Shaping a helical minibinder against a Strongyloidea ubiquitin family protein

This site asks a binder to cover nonpolar side chains while accommodating the charges and backbone groups around them. The target, a ubiquitin family protein from Strongyloidea, presents a hydrophobic patch on its strands, bordered by polar loops and basic residues, along with a helical stretch near its C-terminus. All structures here are modeled, so every effect on binding is a prediction rather than a measurement.

Target sequence: MPTITFRTITQLSFTMDLDPTLTVADVKKKIAEEKGDDYAVDLQKLIYNGKILDDAMTIEQVDIDPNKFVVVMLSRVSTVRDAVEFSANS

Starting binder, 68 residues: SEAQKRKARRYIRRAYARKLRRYKRIIRKRPNGSKEQREENRALTNAAETLMNHEIKEAIEEVDALPQ

Folding the sequences together gives this model.
């Protein structure tokens, strides 16, 4: 069972032992359970090897190098709705 | 209207540019004295750029698909 390293843009880093059949969506749920509400599933974006990982991919399909890490980014803002409201009101 | 879409696209690009600058500012505060730390910070910057570029592209496509 591979051990995967996760890093954030702050100094937070952590590891998880992940069954290769888990999906990225499953991993996001596990992260949220361990790290709390700041890491809610709908906020998480996982980036590896220049790609944003799709929720439907399995850990096996990502093929993570044990010497590398997955980046966890938090994205809170839907910019499209704000942009439409801005352009309609101006 | 096309004018409204142009304003929305400009707003989107500016909003994501601000987010990327904020991410880079945070990354710059990380330890960077070793080669390993600098390589790690570079990978984080690249990941942030990847995410912002992807979100800009998706947001603009969504605006472009809106009815006029």

The binder's first helix runs from the target's helical stretch to the loop around target I9. A connecting loop leads into the second helix, which crosses target F69, V71 and I47 on the strands. Each step changes the working design, the best so far, and is compared with it. Residues belong to the binder unless marked as the target's.

Step 1 makes Y11S/I12L in the first helix and is predicted to be neutral. Serine gives up the tyrosine's packing against target T79, D82, A83 and F86, while position 12 moves from target T79 and A83 to V80. Either the ring contributes little or other contacts compensate. The starting design stays.

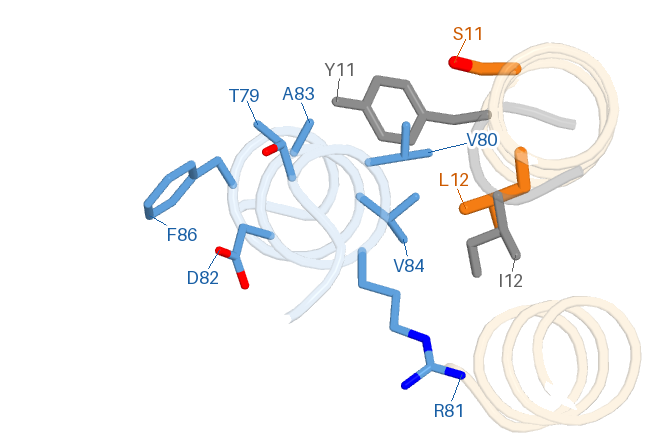
Y11S/I12L near target T79, V80, A83 and F86, with old side chains gray, new ones orange and target residues blue. These views use one predicted model apiece and draw its polar contacts as dashes; the text counts only contacts that most of the models share.

Step 2, Y11F/T50I, leaves predicted affinity about level. Phenylalanine keeps the ring's contacts except target T79, and isoleucine in the second helix settles against target G50 and I52, which threonine only grazes. The added nonpolar contact brings no net gain, and neither change is kept.

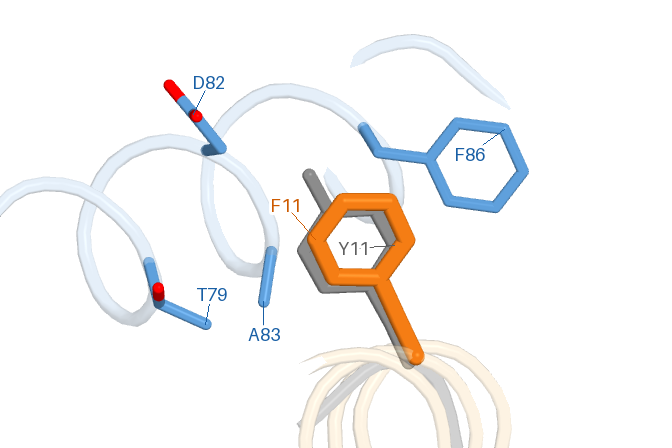
Y11F beside target T79, D82, A83 and F86.

With I27M/P31R in step 3, predicted affinity falls sharply. Methionine still meets target I9, but arginine in the connecting loop loses proline's contact with target Q11. Hydrogen bonds from Y23 and R30 to the backbone of target L74 and T8 also disappear. Proline's rigidity may help position this region, though its role is not isolated. The pair is dropped.

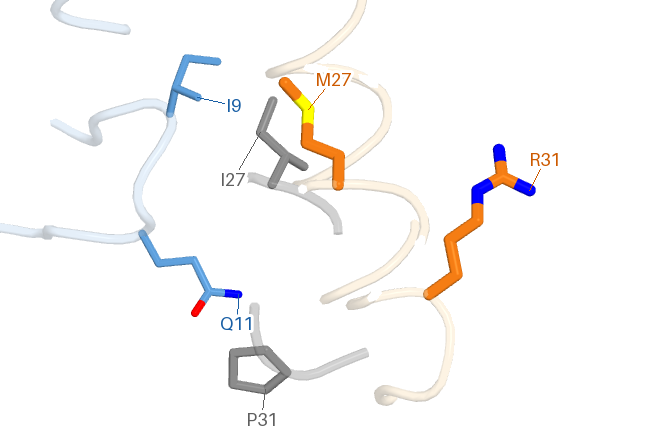
I27M/P31R with target I9 and Q11.

Step 4, E40F/V63A, is computed to be unfavorable and is set aside. Phenylalanine lies against target R7 and F69 as glutamate does, but cannot form the salt bridge to that arginine. Position 63 only brushes target V80 either way, making the lost charge pair the likelier cause.

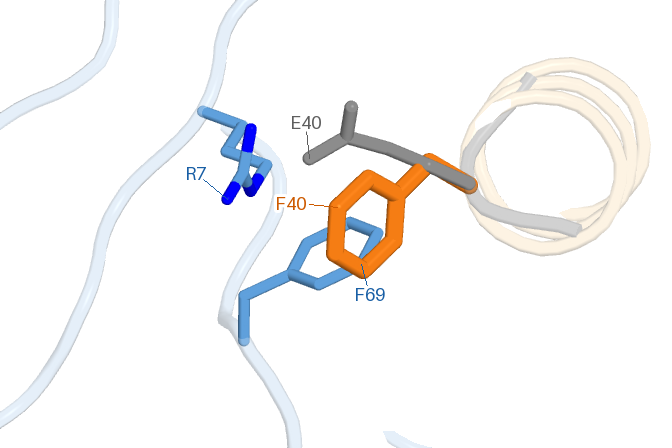
E40F next to target R7 and F69.

In step 5, A8Y/V63Y is predicted to be neutral. Both tyrosines, one on each helix, reach target F86, while Q4 and K7 lose their contacts with target S87. The larger rings seem to trade one set of interactions for another, and the working design stands.

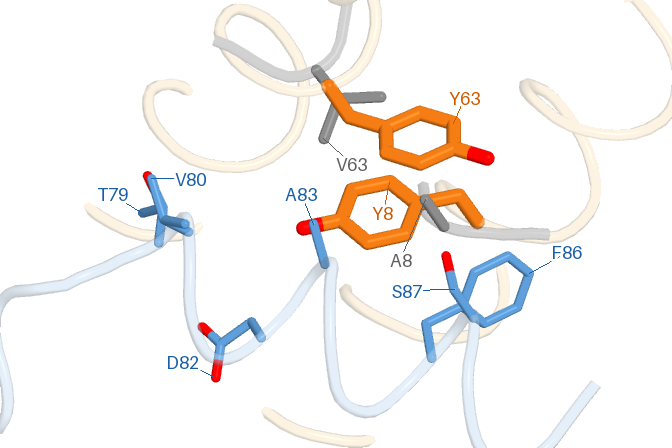
A8Y/V63Y around target V80, A83, F86 and S87.

Step 6 introduces P31E/A47E, which is predicted to be strongly deleterious. Position 31 again lets go of target Q11. E47 hydrogen-bonds to the backbone of target N49 and G50, but brings a charge against nonpolar target I47 and V71, where shedding water may cost more than those bonds return. Either change could be responsible, and both are discarded.

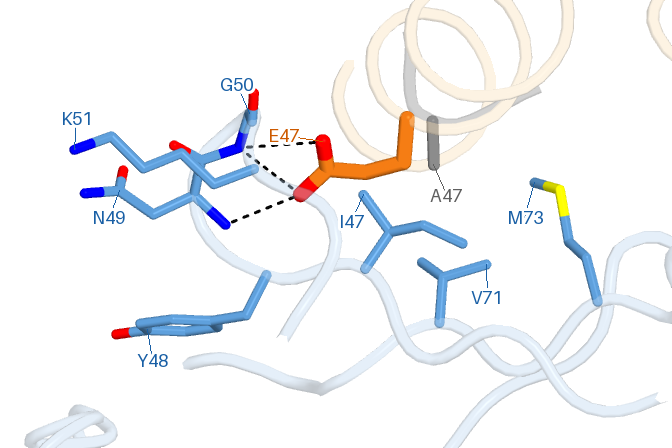
A47E among target I47, N49, G50 and V71.

For step 7, Y23H/A59L, predicted affinity rises. Histidine stays against target I9 and M73 but lacks tyrosine's hydrogen bond to the backbone of target L74. Where alanine scarcely reaches target V80, leucine fits against target V77, V80 and R81, and Y11 and I12 now meet target V84. Better coverage of the target helix plausibly explains the gain. Both changes enter the working design.

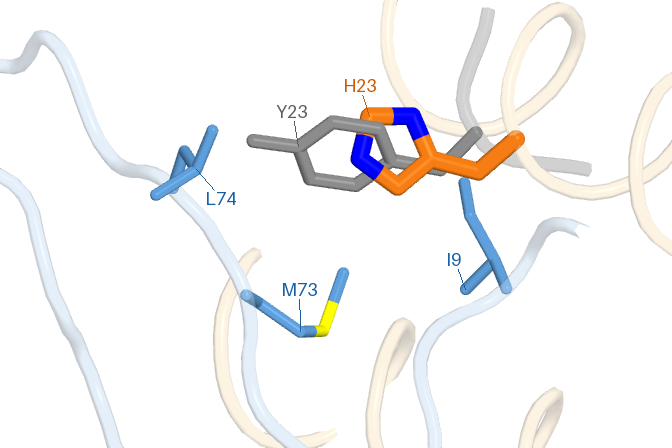
Y23H with target I9, M73 and L74.

Step 8, A15F/K19Q, is predicted to be beneficial. Phenylalanine rests against target R76 and V80 from a first-helix position that had no lasting contact. Glutamine hydrogen-bonds to target R76, replacing a lysine that only skirts that like-charged residue. Added burial and a better polar match may both help, and the pair is carried forward.

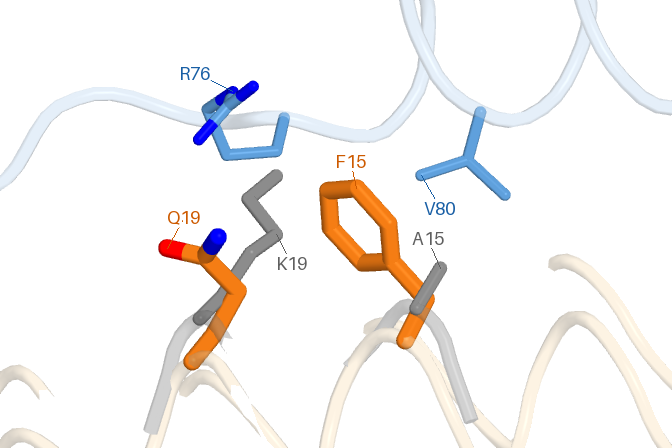
A15F/K19Q beside target R76 and V80.

Step 9 reverses charges with E40R/E62K, and predicted affinity falls. The glutamates form salt bridges with target R7 and R81, respectively. R40 instead puts like charges together, K62 has no stable partner, and R30 loses its bonds to the target backbone. These basic target residues appear to prefer acidic neighbors, so the glutamates remain.

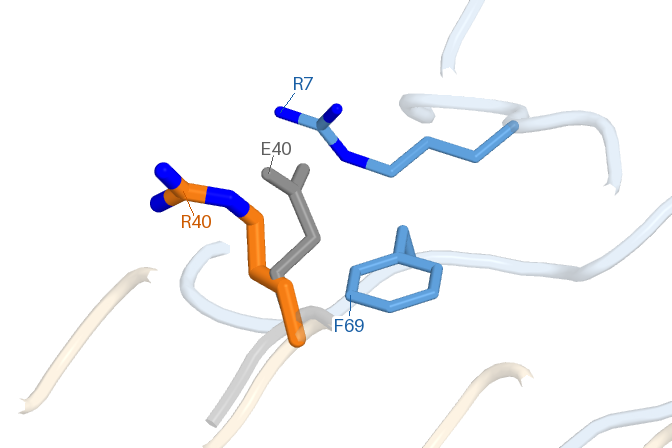
E40R near target R7 and F69.

Step 10, I26N/R30K, is computed to be unfavorable. Asparagine retains little of isoleucine's packing against target I9 and T10. Lysine touches target Q11 but lacks arginine's hydrogen bonds to the backbone of target T8 and T10. Keeping the positive charge is apparently not enough to preserve this arrangement, and neither change is adopted.

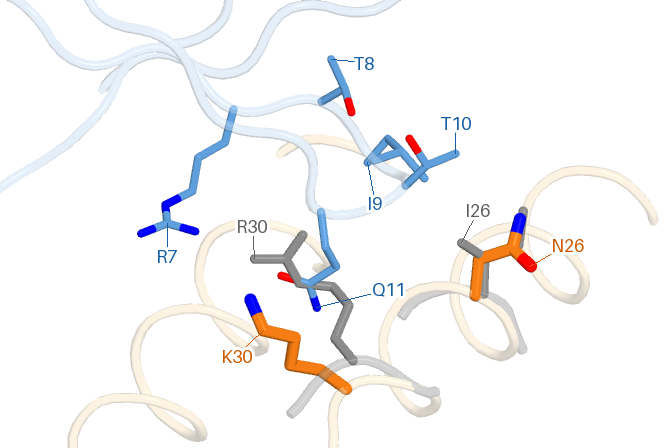
I26N/R30K along target R7, T8, I9, T10 and Q11.

In step 11, Q4K/L66M is predicted to be beneficial. Near the binder's N-terminus, lysine lies against target A88 and hydrogen-bonds to its backbone, where glutamine makes only glancing contact. At the other end, methionine just reaches target E85 from a previously unengaged position. The contacts point more toward K4, without isolating it. Both join the working design.

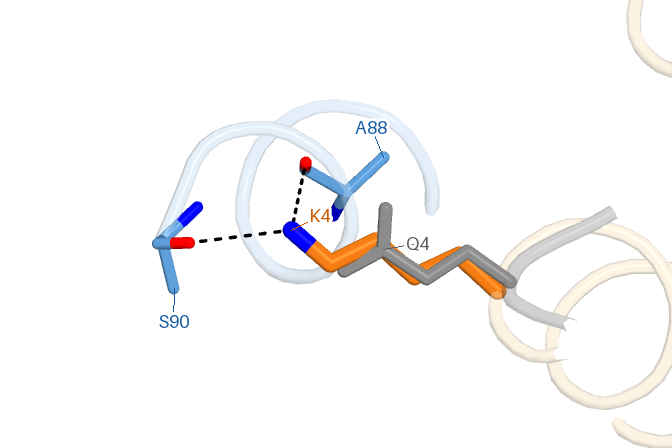
Q4K beside target A88 and S90.

Step 12 brings Y16Q/L59I, and predicted affinity falls steeply. Glutamine largely vacates tyrosine's place against target V80. Isoleucine keeps target V77 and V80 but loses R81, and K4 comes away from target A88. Losing the ring and branching nearer the backbone may both loosen the fit along the target helix. The pair is rejected.

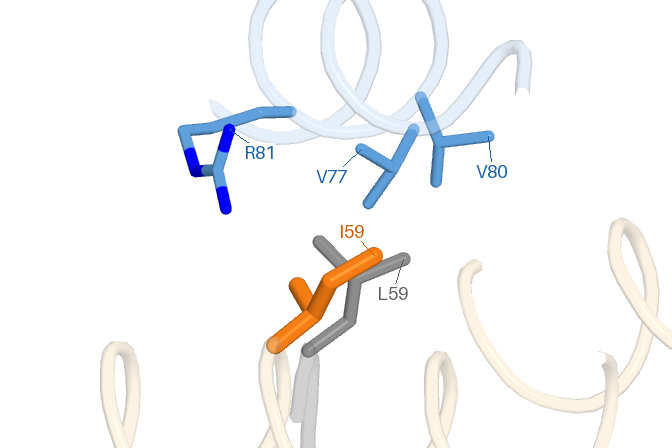
L59I with target V77, V80 and R81.

Step 13, K4Q/L44S, is computed to be highly unfavorable and is not retained. Glutamine keeps the backbone hydrogen bond to target A88 but not the packing. Serine hardly reaches target I9, F69 and V71, all of which leucine covers. Leaving that hydrophobic cluster unfilled is probably the larger cost.

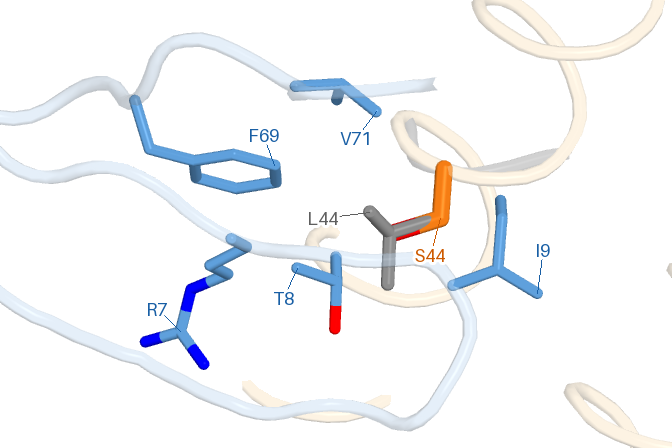
L44S facing target I9, F69 and V71.

In step 14, A47L/H54F is predicted to be strongly deleterious. Leucine adds target M73 to alanine's contacts, yet A43 parts from target F69 and I26 from target I9. Phenylalanine loses histidine's contact with target I52 and only grazes target K45. Extra bulk at 47 may wedge the helix away from the strands, although the loss at 54 could also matter. Both are dropped.

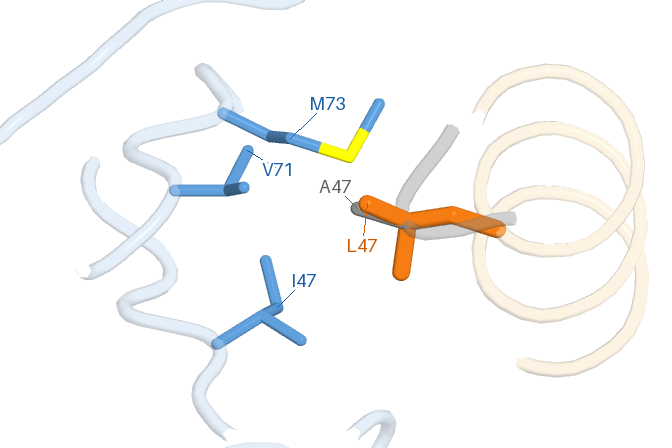
A47L against target I47, V71 and M73.

With I27L/M66R in step 15, predicted affinity is essentially unchanged. Leucine takes over isoleucine's contact with target I9, and arginine, like methionine, stays at the fringe near target E85. Both positions seem to tolerate these replacements, but the working design stays as it is.

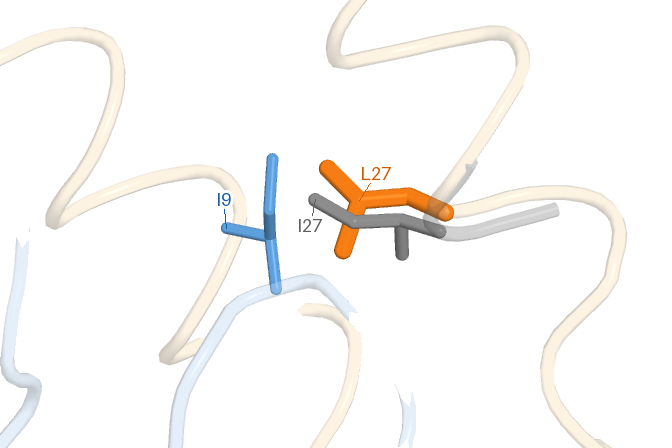
I27L next to target I9.

Step 16, L44M/A47L, is computed to be very unfavorable. Methionine holds target V71 but loses I9 and F69, while L47 meets the same target residues as alanine. E40 also stops packing against target R7 and F69. Both replacements are hydrophobic, suggesting that shape matters here as well as polarity. Neither is kept.

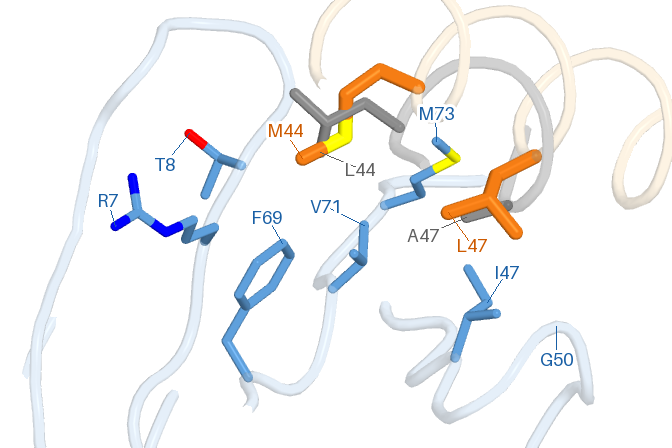
L44M/A47L over target R7, I47, F69 and V71.

Step 17 combines E40R/A47D, and predicted affinity falls by a wide margin. Arginine again replaces the salt bridge to target R7 with a like-charge pairing. Aspartate sits against target I47 but loses V71, and A43 and L44 separate from target F69. The fall exceeds that of step 9, consistent with a penalty for charge at 47, though the backgrounds differ. The changes are discarded.

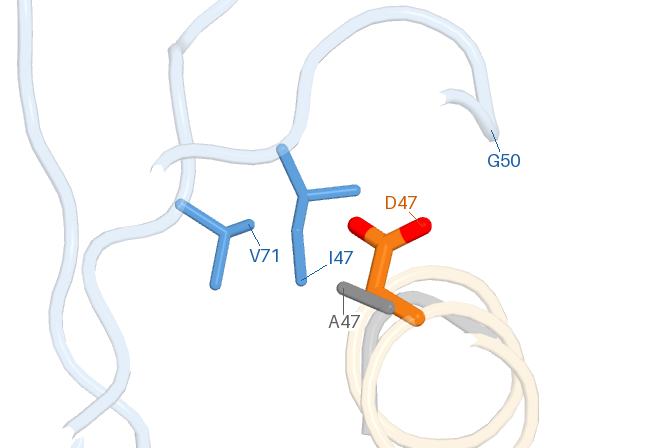
A47D near target I47, G50 and V71.

Step 18, R30Q/E62W, is predicted to be neutral. Glutamine bonds to the backbone of target I9 instead of T8 and T10, and removes a positive charge near target R7. Tryptophan exchanges the salt bridge for packing against target R81, V84 and E85. Gains and losses may cancel, and the pair is not adopted.

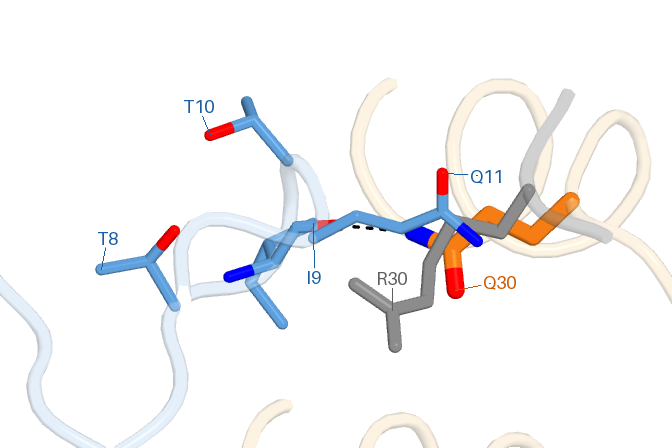
R30Q along target T8, I9, T10 and Q11.

The best design overall is the one from step 11, carrying Q4K/A15F/K19Q/Y23H/A59L/L66M, and its predicted binding is far better than that of the start.

Final sequence: SEAKKRKARRYIRRFYARQLRRHKRIIRKRPNGSKEQREENRALTNAAETLMNHEIKELIEEVDAMPQ

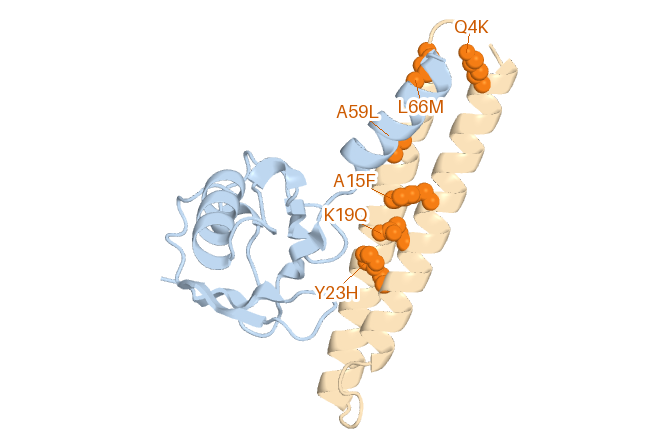
The final complex, with the target pale blue, the binder pale orange and side chains that differ from the start as orange spheres.

The predictions favor a binder that covers both the strands and the helical stretch. Over the strands, that means leucine at 44 against target I9, F69 and V71, a small alanine at 47 against target I47 and V71, and an acidic residue at 40 for target R7. L51 and H54 extend this face to target I52. Along the target helix, the favored set is aromatic F15 and Y16 with L59, gathered around target V80, plus neutral Q19 and a K4 that reaches target A88. At the target's I9 loop, it is nonpolar side chains at 26 and 27, proline at 31, and a residue at 30 that hydrogen-bonds to the target backbone.

The predictions disfavor bulk or charge at 47, serine or methionine at 44, loss of the acid at 40, and charged replacements for P31. Because the changes come in pairs, these preferences are inferences, firmest where different variants at one position agree.